Client: The target is an archaeal protein of the TIGR00295 family, possibly just one domain of it. Its sequence is: MKLKTHLQKLLTQHNCSKSVIRHSAAVADRALEIAKNFSVPIDATLVFTGAMLHDIGRGETHGLEHFISSARIVRKEGFSEDVARIVERHIGAGITAEEAGALGLPPQDYIAETPEEIVVSYADNLTSGTKRLTFDEARTRFVKRLGSSHPALSRLDAQHRQIHGWSKKS

The starting binder is a nanobody: QVQLVESGGGLVRPGGSLRLSCAASGSSISTYIMGWYRQAPGKQRELVARILKGDRKSYADSVKGRFTISRDNAKNAVYLQMNSLKPEDTAVYYCNALIPKGTGEFYWGQGTQVTVSS

In silico complex, binder last:
Amino acid sequence: MKLKTHLQKLLTQHNCSKSVIRHSAAVADRALEIAKNFSVPIDATLVFTGAMLHDIGRGETHGLEHFISSARIVRKEGFSEDVARIVERHIGAGITAEEAGALGLPPQDYIAETPEEIVVSYADNLTSGTKRLTFDEARTRFVKRLGSSHPALSRLDAQHRQIHGWSKKS
Amino acid sequence: QVQLVESGGGLVRPGGSLRLSCAASGSSISTYIMGWYRQAPGKQRELVARILKGDRKSYADSVKGRFTISRDNAKNAVYLQMNSLKPEDTAVYYCNALIPKGTGEFYWGQGTQVTVSS
Repeated sequence: MKLKTHLQKLLTQHNCSKSVIRHSAAVADRALEIAKNFSVPIDATLVFTGAMLHDIGRGETHGLEHFISSARIVRKEGFSEDVARIVERHIGAGITAEEAGALGLPPQDYIAETPEEIVVSYADNLTSGTKRLTFDEARTRFVKRLGSSHPALSRLDAQHRQIHGWSKKS
Repeated sequence: QVQLVESGGGLVRPGGSLRLSCAASGSSISTYIMGWYRQAPGKQRELVARILKGDRKSYADSVKGRFTISRDNAKNAVYLQMNSLKPEDTAVYYCNALIPKGTGEFYWGQGTQVTVSS
């Protein structure tokens, strides 16, 4: 069984809707396209797996805490801690321990760190359903939802700079 | 600016061991994402192992159980212990530093040759 088919079956088994499954595939494709242009090699299987599974927790909850559910599910299913870290850190441009505490979530950092973690988070932020957004479109949506002074905007901008810094010049 | 210098490569028989070292200068590596990569002739450079702040480690599937990455912050150095070497491990091994913040900065060493041959 091919990896993509296996992961899509797992999403179905965890009650993910067809729209969640299509979104996850769109994010995975975009993350791999971005990462193929990196001048620092990455673990492509890790990127694909993490992106395909990032919203698996939406089979249990539609709330903000779905990324915590995603991490629990992938650990229970026997995926590596590397996969669990990707899904746990995919929300927006990350959530600090202080922000998590204020939202009633376990008070720890949920910030992407490795190129694999960052590219999945970044690709997710630039994907609405299955539609690809430009960075400027994604940033505008962050401003509308969070306000122009929210710290997450600086983190989003930092992700964008990191992605471009790792990318080959053409 | 960070400079990375690898050492410890050489010729070894299948089943043998080598320890690679990466000496860093110009900045402390204690918070960097440090890694070992390798490139065999005619192949693309591939990730072998990474070590992050807090000594969290990850490995390519092809080397799990045989290779161990470590870091000594006092010596500003990173190591790759390579056991049970196979001819397929023959490559130039490169040290890499990824700076976790900023504009996506990274640095490569010049590489050290590892040859596994009878």

Where does it sit?

Consultant: On a patch of helices and loops. The target's Val40, Pro41, Pro115 and Trp166 offer nonpolar surface to the binder's framework and CDR3, while a charged stretch including Arg85, Glu113 and Glu116 faces CDR2. Numbering runs sequentially along each chain, without an antibody scheme. Every structure and effect on binding here is computed, not measured.

Client: What does the binder mutation Ile99→Pro do, in CDR3?

Consultant: It is predicted to be helpful, and becomes the running best. Neither side chain touches the target steadily, so proline may act by stiffening the loop. Nearby, the binder's Leu98 gains contact with the target's Trp166 and Phe106 reaches Ser39, although Leu52 leaves Thr114.

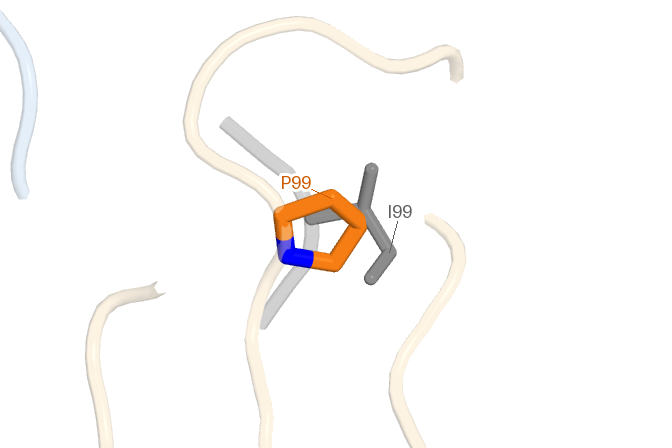
Ile99→Pro, with no target residue near enough to draw; close-ups show the old side chain in gray, the new in orange and target residues in blue. Dashes in these pictures mark polar contacts in a single prediction; some don't hold up in repeat predictions, and the text doesn't count them.

Client: And Pro100→Tyr, next door?

Consultant: The modelled interface improves, so this is carried forward too. Proline only grazes the target's Gln162, whereas tyrosine lies against Glu113. The longer side chain probably covers surface that proline cannot reach, though the binder's Leu98 loses contact with Val40.

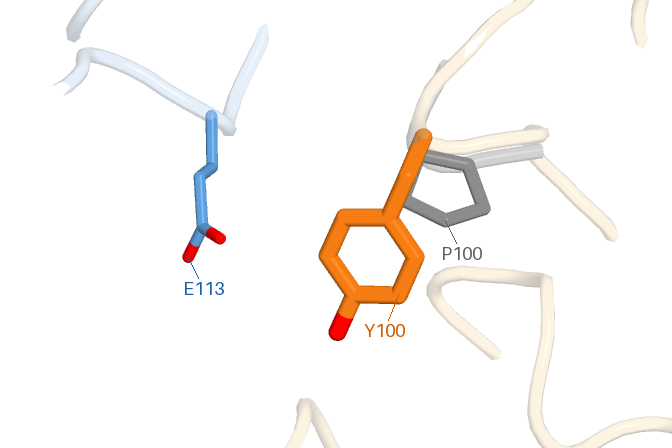
Pro100→Tyr beside the target's Glu113.

Client: What about Gly104→Tyr, also in CDR3?

Consultant: It is predicted to weaken binding greatly, and is dropped. Glycine skims the target's Gln162, Gly165 and Trp166. Tyrosine hydrogen-bonds to Arg161 and presses against it, Gln162 and Gly165. Those added contacts do not explain the loss; perhaps the loop needs glycine's small size or backbone freedom here.

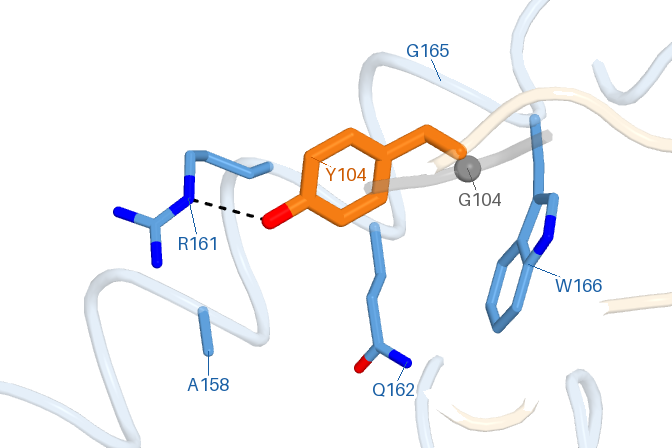
Gly104→Tyr with the target's Ala158, Arg161, Gln162, Gly165 and Trp166.

Client: How does Pro99→Val compare?

Consultant: Predicted affinity is much lower, so proline stays. Both residues merely brush the target's Gln162. With valine, however, the binder's Tyr100 loses Glu113 and Phe106 loses Ser39, while Thr103 picks up Arg161. Proline outperforms both isoleucine and valine, which suggests its ring holds CDR3 in a useful shape.

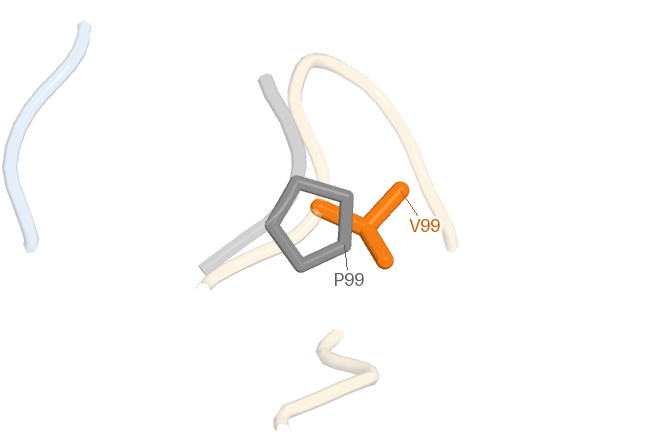
Pro99→Val, with no target residue close enough to be shown.

Client: What happens with Leu98→Phe?

Consultant: That is expected to hurt badly, and leucine is kept. This CDR3 leucine rests against the target's Pro115 and Trp166. Phenylalanine retains both and adds Thr114, so the contacts alone give no reason for the decline. A rigid ring may fit this nonpolar spot less comfortably.

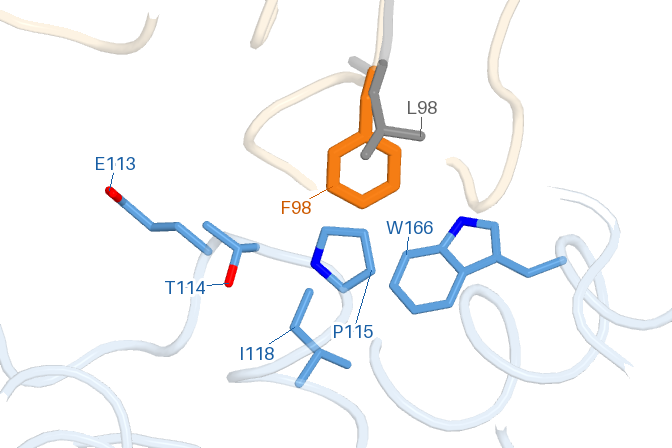
Leu98→Phe among the target's Glu113, Thr114, Pro115, Ile118 and Trp166.

Client: And Arg56→Tyr/Phe106→Ser, in CDR2 and CDR3?

Consultant: The pair is predicted to strengthen binding and becomes the running best. Arg56 forms salt bridges with the target's Asp82 and Glu117, but sits close to Arg85, another positive charge. Tyrosine lies along Glu81 and Arg85 and hydrogen-bonds to both the side chain and backbone of Asp82.

Ser106 gives up phenylalanine's contacts with Ser39, Val40 and Trp166. Meanwhile, backbone hydrogen bonds appear from the binder's Tyr100 to Gln162 and from Gly104 to Trp166. This candidate alone cannot divide the credit between the mutations.

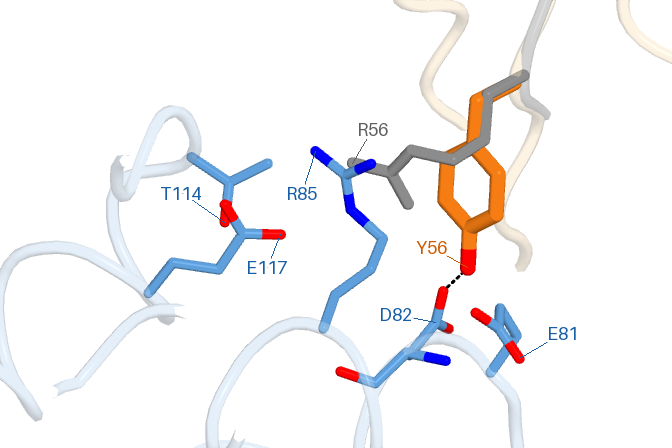
Arg56→Tyr with the target's Glu81, Asp82, Arg85, Thr114 and Glu117.

Client: What of Leu52→Val/Tyr100→Leu?

Consultant: The modelled interface deteriorates, and neither is adopted. Val52, in CDR2, still touches the target's Thr114. Leu100 keeps the backbone bond to Gln162 but loses Glu113. The binder's Lys53 also loses its salt bridge to Glu113, and Gly104 its bond to Trp166. New nonpolar contacts from the binder's Ile33 and Leu98 apparently do not compensate, and either mutation could be responsible.

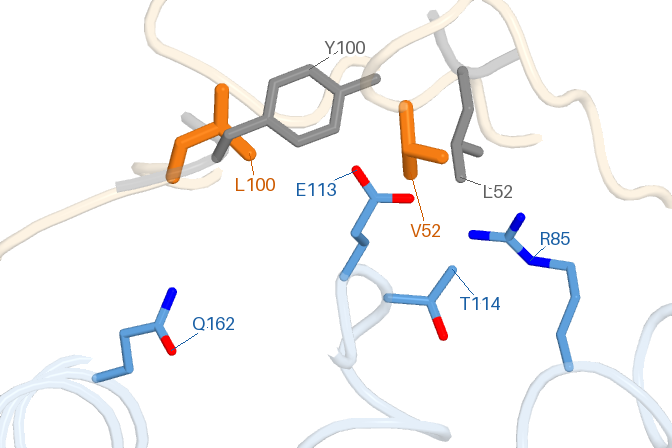
Leu52→Val/Tyr100→Leu near the target's Arg85, Glu113, Thr114 and Gln162.

Client: And Tyr100→Ser by itself?

Consultant: It is predicted to be harmful, so tyrosine remains. Serine preserves the backbone bond to the target's Gln162 but no longer reaches Glu113. The binder's Lys53 salt bridge and Gly104 hydrogen bond vanish again, though Thr103 meets Arg161. A hydroxyl on a short side chain seems insufficient.

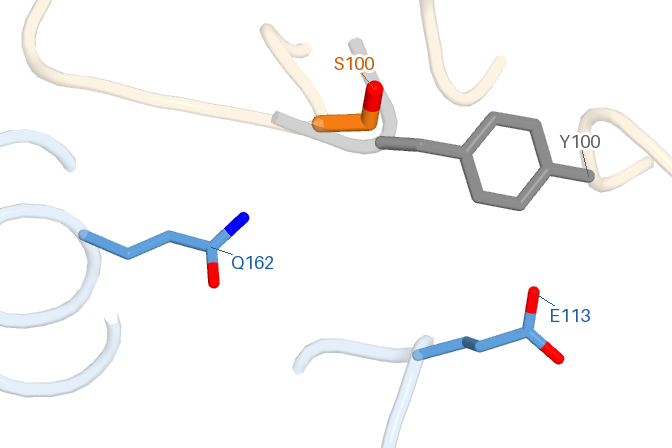
Tyr100→Ser with the target's Glu113 and Gln162.

Client: How does Tyr56→Phe/Thr103→Val fare?

Consultant: Predicted affinity is far lower, and the running best stands. Phe56 lies against the target's Glu81, Asp82 and Arg85 but, lacking a hydroxyl, loses both hydrogen bonds to Asp82. Val103, in CDR3, turns a glancing contact with Arg161 into a firmer one. Elsewhere, the binder's Tyr37 loses Val40, and Arg50 loses its hydrogen bond to the backbone of Pro41. The missing hydroxyl is a plausible cause, but is not isolated.

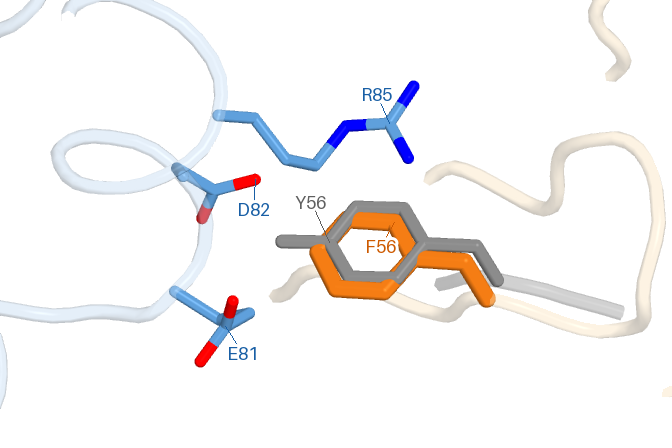
Tyr56→Phe facing the target's Glu81, Asp82 and Arg85.

Client: What about Leu52→Ile/Tyr100→Pro?

Consultant: Together they are expected to hurt, and are set aside. Ile52 touches the target's Glu113 as well as Thr114, while Pro100 keeps only the backbone bond to Gln162. The binder's Ile33, Leu98 and Pro99 gain contacts, but Lys53's salt bridge and Gly104's bond disappear. This resembles the earlier replacements of Tyr100, although Ile52 may contribute.

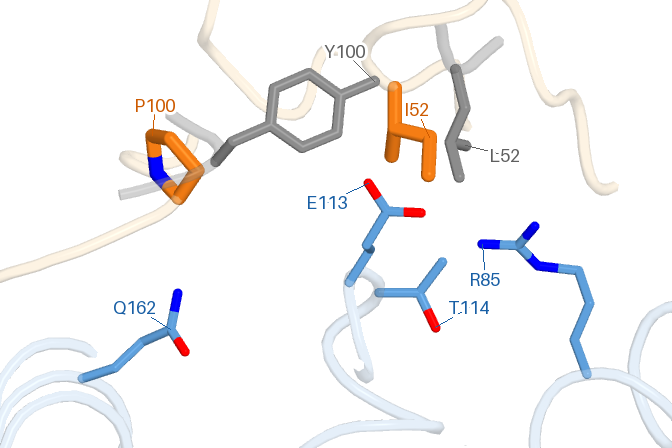
Leu52→Ile/Tyr100→Pro with the target's Arg85, Glu113, Thr114 and Gln162.

Client: And Glu105→Asp, in CDR3?

Consultant: It is predicted to be harmless, with no real gain, so glutamate stays. Glutamate has no stable partner on the target, and aspartate only grazes Ser39. Shortening a peripheral side chain while keeping its charge seems to matter little.

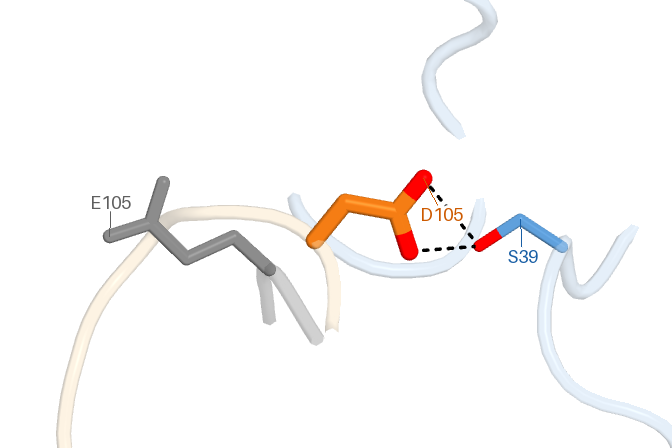
Glu105→Asp near the target's Ser39.

Client: What does Gly104→His do?

Consultant: The modelled interface deteriorates sharply, and glycine is retained. Its backbone hydrogen bond to the target's Trp166 gives way to a faint touch. The binder's Tyr37, Arg45 and Arg50 also lose contacts with Val40 or Pro41, though Leu98 regains Val40. As with tyrosine, a bulky residue here may disturb how the binder sits.

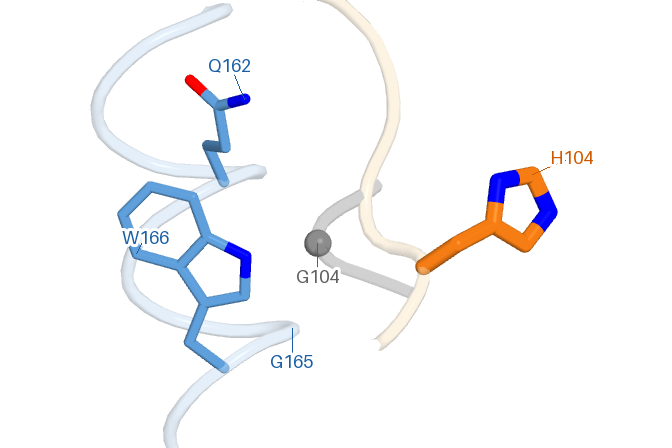
Gly104→His beside the target's Gln162, Gly165 and Trp166.

Client: How about Tyr100→Phe?

Consultant: This is predicted to weaken binding and is not kept. The backbone bond to the target's Gln162 survives, but contact with Glu113 goes. Since neither serine nor phenylalanine matches tyrosine, the position probably needs both the ring's reach and its polar tip.

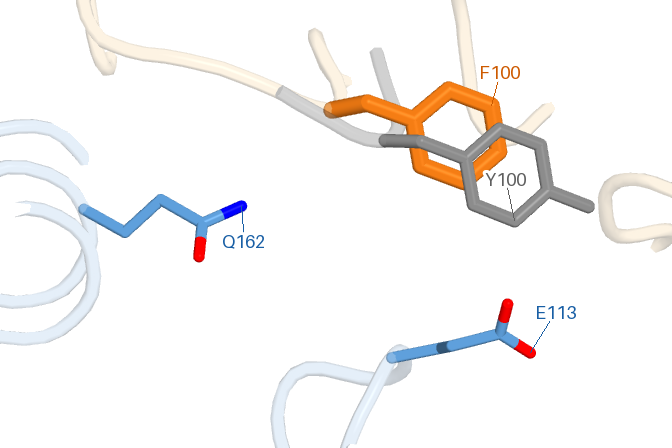
Tyr100→Phe with the target's Glu113 and Gln162.

Client: And Tyr56→Arg, the original residue?

Consultant: Predicted affinity is lower, so Tyr56 stays. Arginine restores the salt bridges to the target's Asp82 and Glu117, but gives up the Glu81 contact and again places positive charge beside Arg85. With Ser106 unchanged, this isolates a benefit from tyrosine, plausibly because it can hydrogen-bond to Asp82 without repelling Arg85.

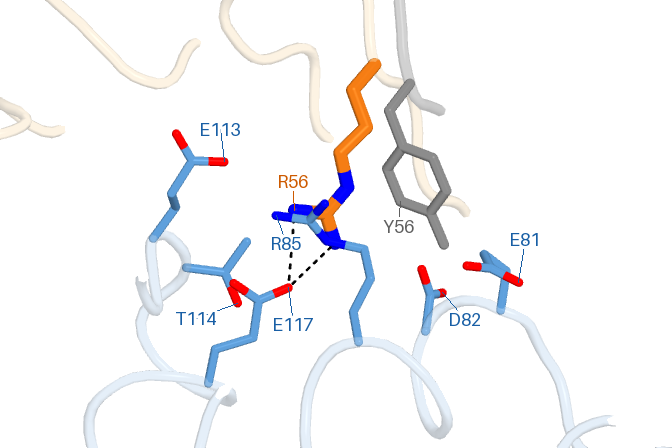
Tyr56→Arg among the target's Glu81, Asp82, Arg85, Glu113, Thr114 and Glu117.

Client: What happens with Leu52→Met?

Consultant: Predicted binding is essentially unchanged, and the running best keeps leucine. Methionine, similarly sized and nonpolar, meets the target's Thr114 as leucine does. The backbone bonds from the binder's Tyr100 and Gly104 drop out at little apparent cost, so their loss alone need not explain other declines.

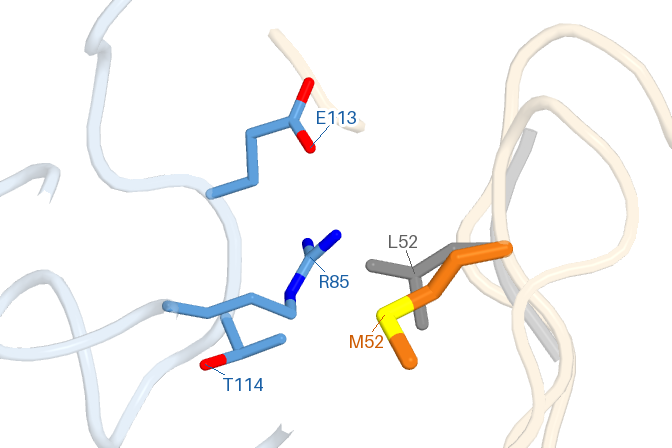
Leu52→Met near the target's Arg85, Glu113 and Thr114.

Client: And Leu52→Tyr/Gly102→Asn?

Consultant: The pair is predicted to be very harmful and is rejected. Beforehand, Leu52 rests on the target's Thr114 and Gly102, in CDR3, brushes Gln162. Afterwards, the binder cannot be placed reliably, so its new contacts are unknown. Crowding at 52 or lost flexibility at 102 are only possibilities.

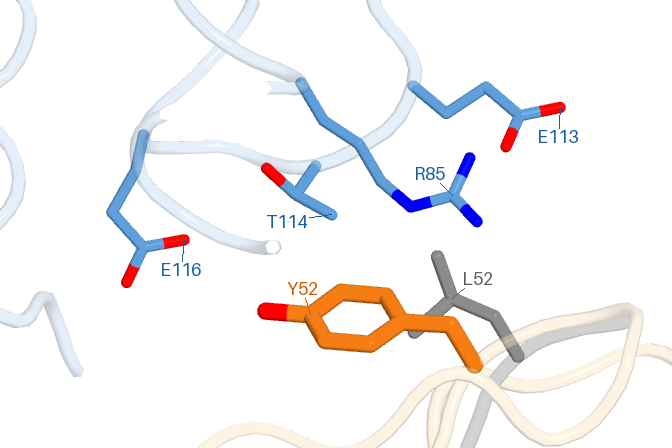
Leu52→Tyr with the target's Arg85, Glu113, Thr114 and Glu116.

Client: Which candidate is best overall?

Consultant: The one carrying Arg56→Tyr/Ile99→Pro/Pro100→Tyr/Phe106→Ser. Its predicted binding is far better than the start's, and its interface is modelled with confidence. Its sequence is: QVQLVESGGGLVRPGGSLRLSCAASGSSISTYIMGWYRQAPGKQRELVARILKGDYKSYADSVKGRFTISRDNAKNAVYLQMNSLKPEDTAVYYCNALPYKGTGESYWGQGTQVTVSS

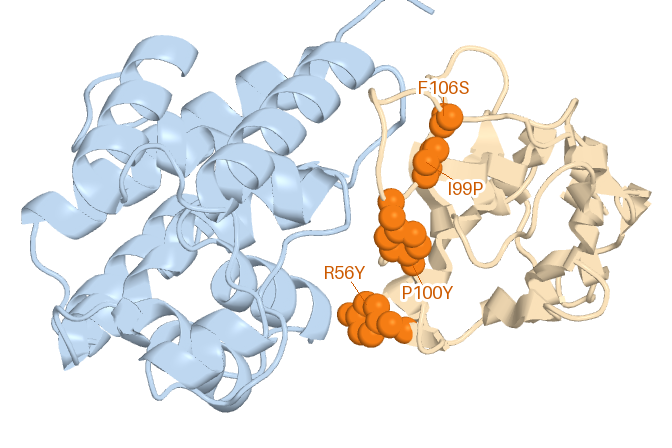
The whole final complex, with the target pale blue, the binder pale orange and side chains that differ from the start as orange spheres.

Client: So what does this target want from a binder?

Consultant: The predictions favor neutral aromatics with a hydroxyl at binder positions 56, against the target's Asp82 and Arg85, and 100, against Glu113. They favor leucine at 98 for Pro115 and Trp166, proline at 99, glycine at 104, and a medium-sized nonpolar residue at 52 for Thr114.

In the final model, the binder's Arg50 and Lys53 pair with Glu116 and Glu113, while framework residues Tyr37, Arg45 and Trp108 cover Pro41, although none of these is varied. The predictions argue against positive charge at 56, valine at 99, phenylalanine at 98 or 100, and bulk at 104, even where a larger residue adds contacts.